Side-chain swaps in a nanobody against a DUF882 domain-containing protein

The nanobody covered a patch of helix and adjoining loops on its target, a DUF882 domain-containing protein from Pseudomonadota. All structures and outcomes here were computed by a prediction model, and real binding may differ.

Target: MSPYAPPAEKLAPPPDDGSPRTLTFFNVNTQETITSTYRRGGQYVPTELQKLSTFLVDHKSGDVIAIDPELFDILYHLQRKLGASSFEVLSAYRSPQTNAVLARMSRGVARNSLHMQGQAIDIKVPGFTPFQVRQAARELQLGGVGYYPRTGFVHVDTGPVRYW

Starting nanobody: EVQLQASGGGLVQAGGSLRLSCAASRSISSFVIMGWYRQAPGKQRELVASIFGPSGKEYPDSVKGRFAISRDNAENTVYLQMNSLKPEDTAVYYCNTLSLTGESFWGQGTQVTVSS

Predicted complex (target, then binder):
Amino acid sequence: MSPYAPPAEKLAPPPDDGSPRTLTFFNVNTQETITSTYRRGGQYVPTELQKLSTFLVDHKSGDVIAIDPELFDILYHLQRKLGASSFEVLSAYRSPQTNAVLARMSRGVARNSLHMQGQAIDIKVPGFTPFQVRQAARELQLGGVGYYPRTGFVHVDTGPVRYW
Amino acid sequence: EVQLQASGGGLVQAGGSLRLSCAASRSISSFVIMGWYRQAPGKQRELVASIFGPSGKEYPDSVKGRFAISRDNAENTVYLQMNSLKPEDTAVYYCNTLSLTGESFWGQGTQVTVSS
Repeated sequence: MSPYAPPAEKLAPPPDDGSPRTLTFFNVNTQETITSTYRRGGQYVPTELQKLSTFLVDHKSGDVIAIDPELFDILYHLQRKLGASSFEVLSAYRSPQTNAVLARMSRGVARNSLHMQGQAIDIKVPGFTPFQVRQAARELQLGGVGYYPRTGFVHVDTGPVRYW
Repeated sequence: EVQLQASGGGLVQAGGSLRLSCAASRSISSFVIMGWYRQAPGKQRELVASIFGPSGKEYPDSVKGRFAISRDNAENTVYLQMNSLKPEDTAVYYCNTLSLTGESFWGQGTQVTVSS
């Protein structure tokens, strides 16, 4: 068997037991904090998703997108796996214009980034190293995980399971 | 101001399929939720499908496995695929959205009639 197997298949997320799902974010670009219970009773809370989507604005363009709520579910499971209480957000939604500029300035920014679809987020987790965050995110097998040790953050997305 | 145009209703025999469309007058990437509701005569309006952002989907048990919601950002349209239709599915179907600014908009209804 080849030692270079393709990325693992997505796992089914843990069952929703109806418990409230609360996330706290600090946005390093806006210096603002939000705490949101975005899911309760097995259902998403639309007004909380609206608040989270607005909070995760592309600060360079002022543009917002409806964030994929599956991204919040991944972060919820990551939070529980780590025993963490909050996230620092370095980047979430990127408008096509913002992403194009970043792609010219950095080889690590893809032209068709899931950030442009509201499906990716770049984070730090207070109290945990980027390596710890990466390992926990990879063990979930719920999406893509990117490791950026030099800048000290982890990328998480709702796309296919793949690591870099 | 957002305008929603629901279409695709009609008469169909039990066991048949229909696909409803809800076309939006502006980008659907700006909508937190888009949903399909239905109202039969003498009954309360009820939710039958929701889509949250790019991929989140929710259905009540009465239609789960038979109905599928999807979206096409390029066409600014949300679809409701209805399979294995039953006479109980006869209703006027409406689409609805909540925008990123917190405003809620409703489309005009489209009639679905399922005969035995």

Numbering is sequential along each chain. At the start, the binder's CDR1 and CDR3 lay against the target helix carrying P46 and Q50 and the loop around I65, while CDR2 reached target Y44, D68 and P69. Each trial altered the template, the best design so far, and was compared with it.

Trial 1 made the swap I33F in CDR1, where the isoleucine rested on target P46. The change was predicted to help binding greatly, and the variant became the template. F33 kept that contact, probably benefiting from the way aromatic rings stack on proline. Elsewhere, binder E58 gained a salt bridge to target R39 and binder L98 reached target T47, while binder P54 lost target Q119.

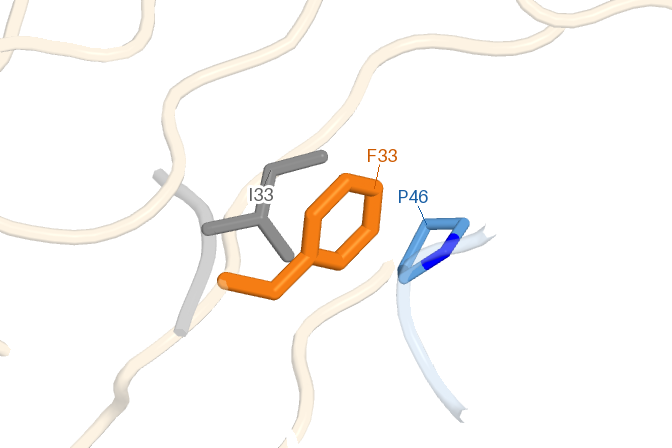
I33F beside target P46, with the old side chain gray, the new one orange and target residues blue. Throughout, dashed lines are the polar contacts of just the one model drawn; the text counts only contacts that most of the models share.

Trial 2 tested G102T in CDR3, where the glycine grazed target Q50. With this swap, predicted affinity fell sharply, and the template stayed. T102 found no steady partner, although binder S99 gained a backbone hydrogen bond to Q50. The contacts do not explain the loss; the loop may need glycine's flexibility.

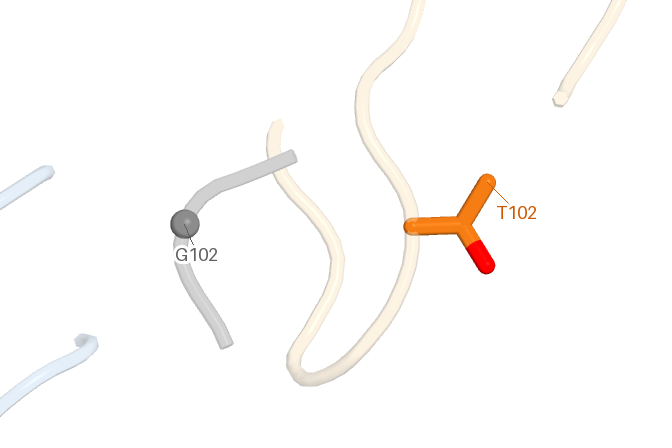
G102T, with the old binder overlaid on the new pose and no target residue near enough to draw.

Trial 3 combined S55T and L100E. S55 had brushed target D68, while L100 lay on target V64 and hydrogen-bonded through its backbone to Q50. The pair left a much weaker predicted binder and was dropped. The model could not place it reliably. A carboxylate would plausibly suit the nonpolar V64 poorly, but the swaps were not separated.

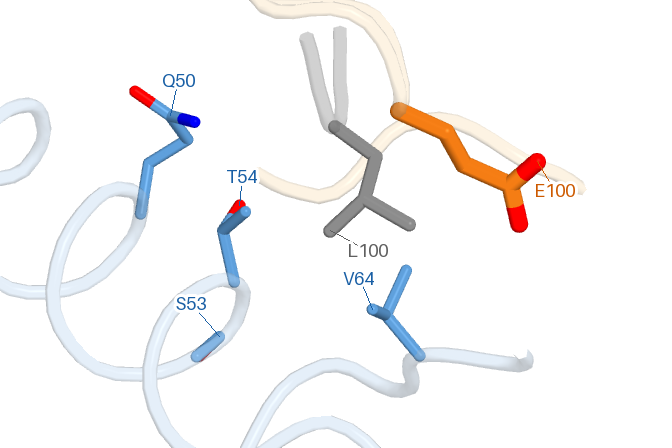
L100E overlaid on the earlier pose, with target Q50, S53, T54 and V64.

Trial 4 paired F52I in CDR2 with G102S. The phenylalanine had sat against target L49 and P69, and the glycine at the edge of Q50. The changes hurt predicted binding badly and were discarded. I52 kept both contacts and added target Y44, while S102 remained marginal. Losing either the ring or the flexible glycine could have been responsible.

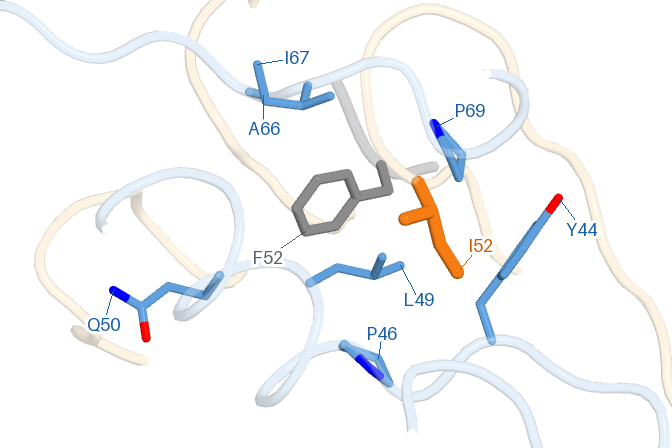
F52I among target Y44, L49, A66 and P69.

Trial 5 introduced F33L and E58R. F33 had covered target P46, while E58 paired with target R39 and both touched Y44 and hydrogen-bonded to its backbone. Computed affinity dropped steeply, so neither swap was kept. No dependable pose emerged. R58 would face another positive charge at R39, though the lost ring at 33 may also have mattered.

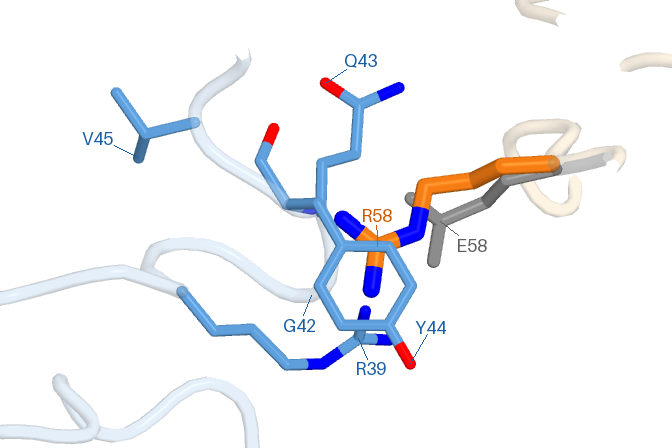
E58R overlaid on the earlier pose, with target R39, Q43 and Y44.

Trial 6 made V32H in CDR1, replacing a valine that touched target Q50 and A66. This left a far weaker binder in the model and was set aside. H32 held A66 but lost Q50, and a new backbone hydrogen bond from binder L100 to target T54 did not compensate. The site probably favors a compact nonpolar side chain.

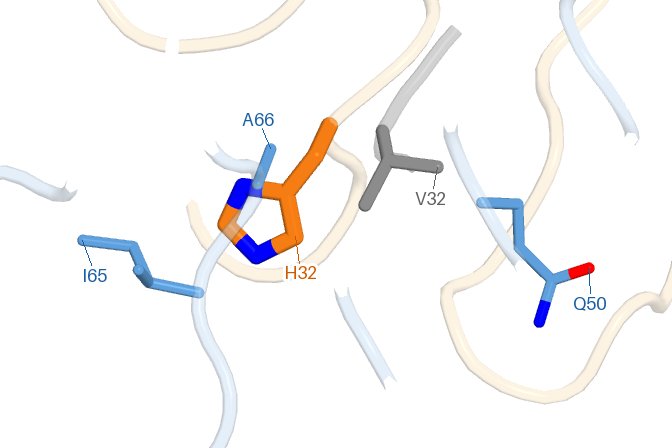
V32H with target Q50, I65 and A66.

Trial 7 combined F52G, L98M and G102A. F52 had contacted target L49 and P69, L98 had lain along target P46, T47 and Q50, and G102 had skimmed Q50. The set was predicted to hurt binding severely and was not retained. Its placement was uncertain. Removing the F52 side chain would sacrifice nonpolar packing, but no single swap could be blamed.

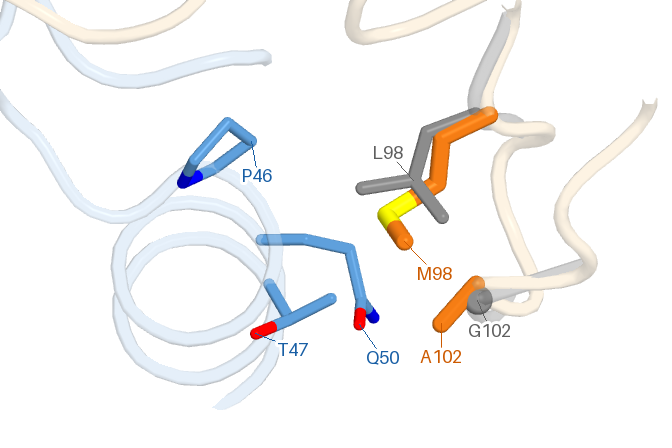
L98M and G102A overlaid on the earlier pose, with target P46, T47 and Q50.

Trial 8 tested F33W, S55Y and S99V. F33 had rested on target P46, while the serines only brushed target D68 and Q50, respectively. With these swaps, expected affinity fell, and the template stood. W33 stayed on P46 and V99 remained peripheral. Y55 lay against target D68 and Q119 and hydrogen-bonded to the Q117 backbone, so the added contacts left the decline unexplained.

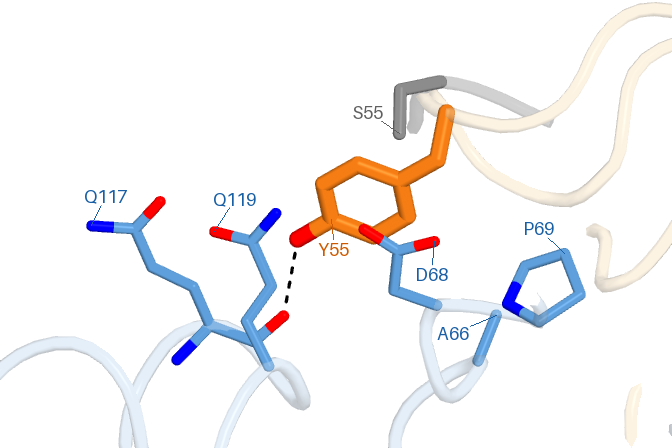
S55Y with target D68, Q117 and Q119.

Trial 9 introduced F33Y, P54R and E58D. F33 had covered target P46, P54 had grazed target A66, and E58 had engaged target R39 and Y44. Together they left a stronger predicted binder, which became the template. Y33 stayed on P46, and R54 made only slight contact with target Q117. The shorter D58 kept the salt bridge and hydrogen bond and also touched target Q43. This trial alone could not apportion the gain.

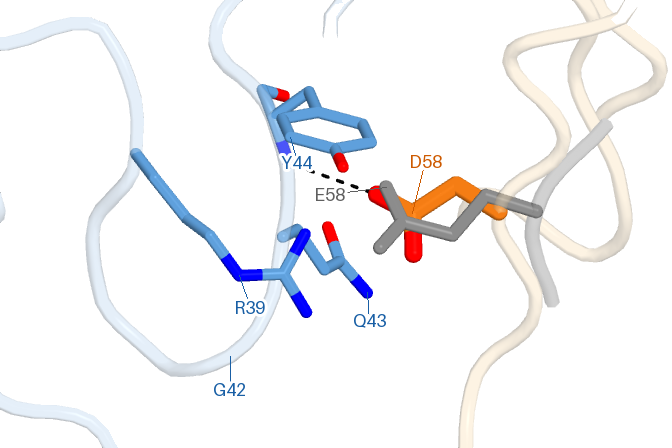
E58D with target R39, Q43 and Y44.

Trial 10 combined the reversion D58E with L100W. D58 had contacted target R39, Q43 and Y44, while L100 touched target V64 and bonded through its backbone to Q50. The changes helped predicted binding, and both entered the template. E58 reproduced the aspartate's contacts. W100 kept the backbone bond and spread across target S53, V64, I65 and A66. This broader packing was the likelier source of the gain, though the swaps were not tested apart.

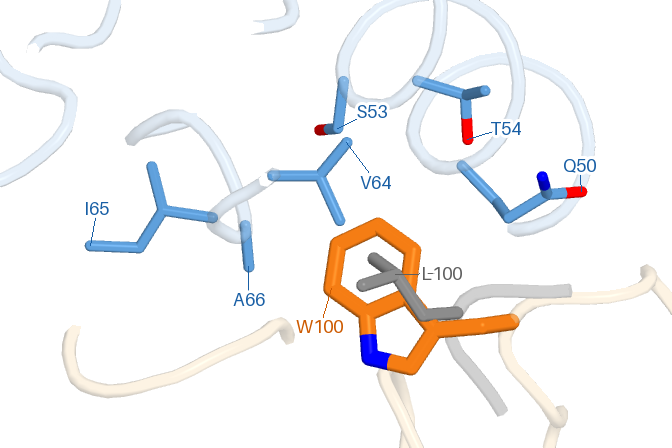
L100W with target Q50, S53, V64, I65 and A66.

Trial 11 paired Y33K with S55Y. Y33 had lain on target P46, and S55 at the fringe of target D68 and Q119. With both introduced, modelled affinity fell sharply, and the template was retained. The variant had no well-defined pose. A charged, flexible lysine is probably a poor substitute for a ring on proline, although Y55 may have contributed.

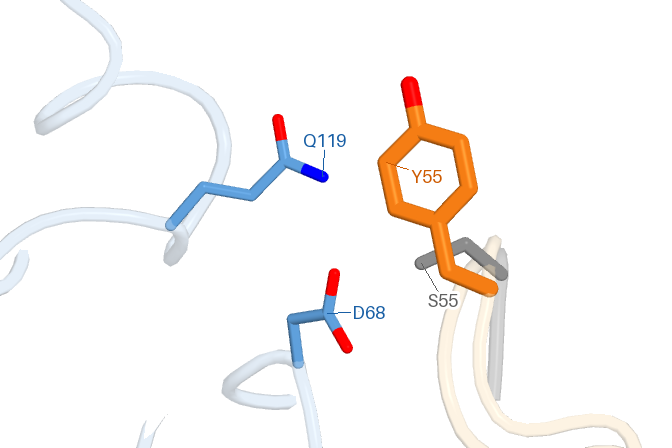
S55Y overlaid on the earlier pose, with target D68 and Q119.

Trial 12 made Y33F alone, removing the hydroxyl from the ring on target P46. It left a weaker predicted binder, so tyrosine stayed. F33 still touched P46, and the contacts did not reveal what the hydroxyl added. The comparison suggested that tyrosine supplied at least part of the gain in trial 9.

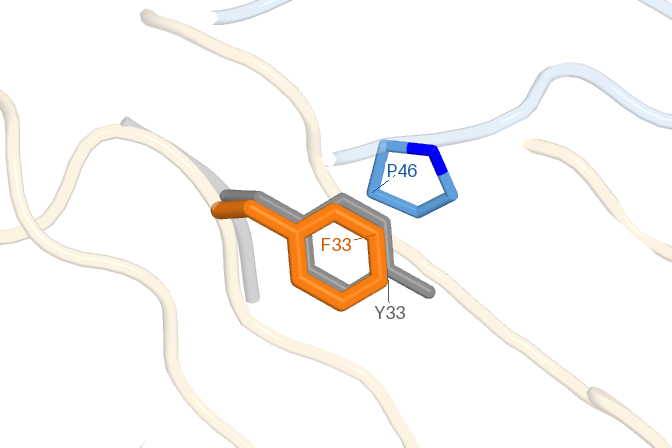
Y33F beside target P46.

Trial 13 tested S99H in CDR3, where the serine made glancing contact with target Q50. The change was computed to hurt binding and was dropped. H99 stayed just as peripheral, and binder L98 gained contact with Q50. Neither observation explains the decline, but a larger side chain may disturb the loop.

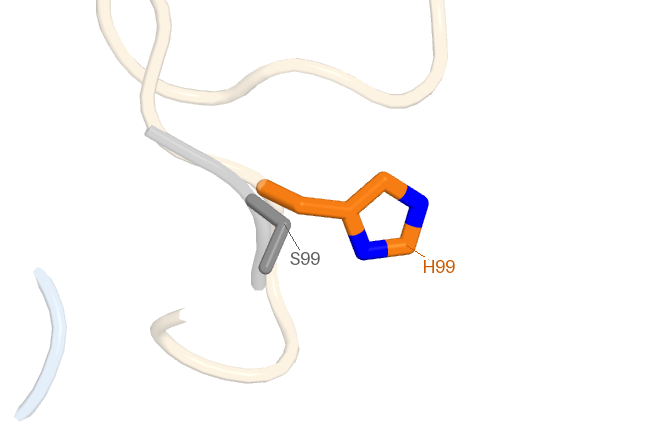
S99H, with no target residue near enough to draw.

Trial 14 made W100N, replacing the indole that covered target S53, V64, I65 and A66. With asparagine introduced, predicted affinity fell steeply, and tryptophan was kept. N100 lost that packing and the backbone bond to target Q50, which it now merely grazed. Binder framework residue L47 also lost target Q43. A small polar side chain probably could not cover this largely nonpolar patch.

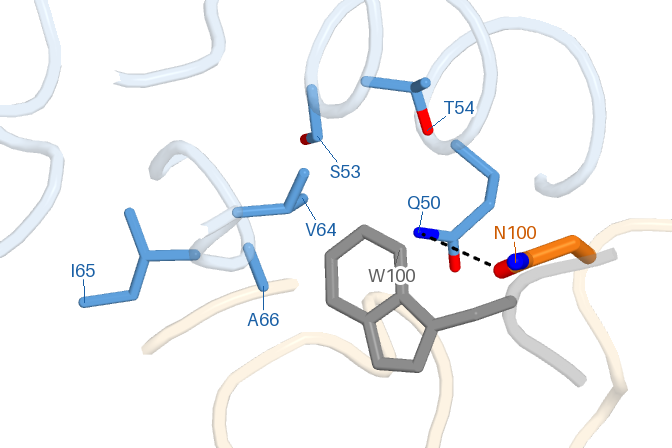
W100N with target Q50, S53, V64, I65 and A66.

Trial 15 combined Y33R, G53D and E58R. Y33 had rested on target P46, G53 had skimmed target A66, and E58 had engaged target R39, Q43 and Y44. The swaps left a far weaker predicted binder and were discarded. The model found no reliable arrangement. Repulsion from R39 and loss of the ring were again plausible causes, and the new aspartate's role was unresolved.

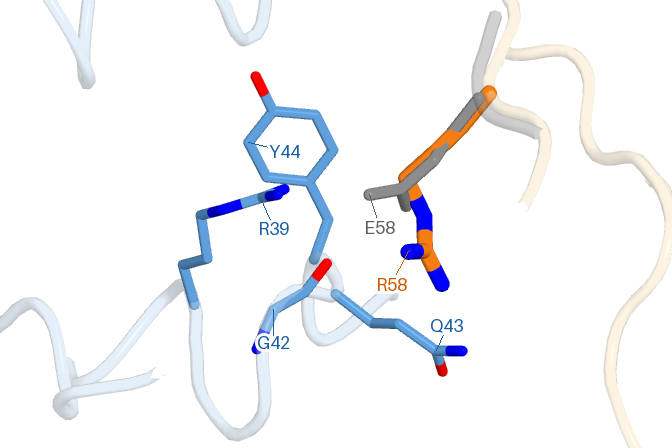
E58R overlaid on the earlier pose, with target R39, Q43 and Y44.

Trial 16 introduced V32F, L98A and W100F. V32 had touched target Q50 and A66, L98 target P46 and T47, and W100 the patch around target V64. The changes hurt predicted binding greatly, leaving the template in place. F32 spread onto target S53, V64 and I65, while F100 touched only Q50 and lost its backbone bond. A98 lost the leucine's packing, and binder L47 lost target Q43. The bulkier F32 may have competed for the space that position 100 had filled.

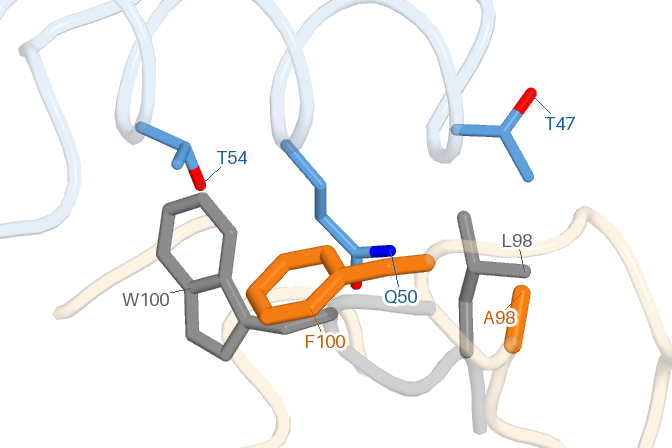
W100F and L98A, with the old binder overlaid on the new pose, beside target T47, Q50 and T54.

The best design came from trial 10 and differed from the start by I33Y, P54R and L100W. It had a confidently modelled interface and was predicted to bind far better than the starting nanobody.

Final nanobody: EVQLQASGGGLVQAGGSLRLSCAASRSISSFVYMGWYRQAPGKQRELVASIFGRSGKEYPDSVKGRFAISRDNAENTVYLQMNSLKPEDTAVYYCNTLSWTGESFWGQGTQVTVSS

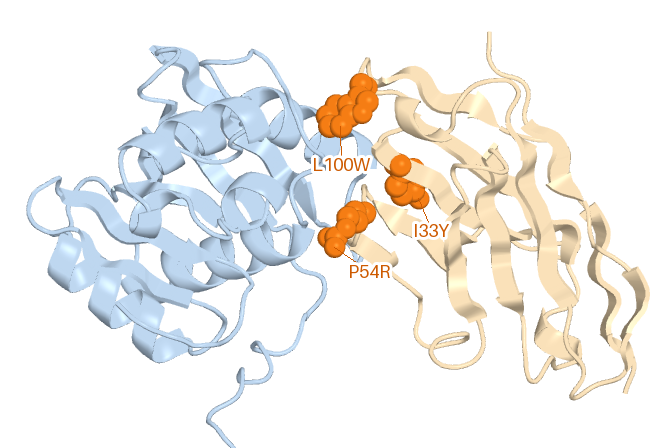
The final complex, with the target pale blue, the binder pale orange and the changed side chains as orange spheres.

For this target, the predictions favor an aromatic ring at binder position 33 against target P46, with tyrosine ahead of phenylalanine and phenylalanine ahead of isoleucine. They favor tryptophan at 100, covering target S53 and V64 to A66 while its backbone bonds to Q50, and a compact valine at 32. An acidic residue at 58 complements target R39. Binder F52, on target L49, Q50, A66 and P69, and binder L98, on target P46 and T47, supply further packing, although both were varied only in combinations. The benefit of R54 was never isolated.

The predictions disfavor histidine at 32, a small polar residue at 100, and enlarging S99 or G102 despite their slight contact with the target. On the weaker evidence of combined swaps, they also argue against positive charge at 33 or 58, negative charge at 100, and replacing S55.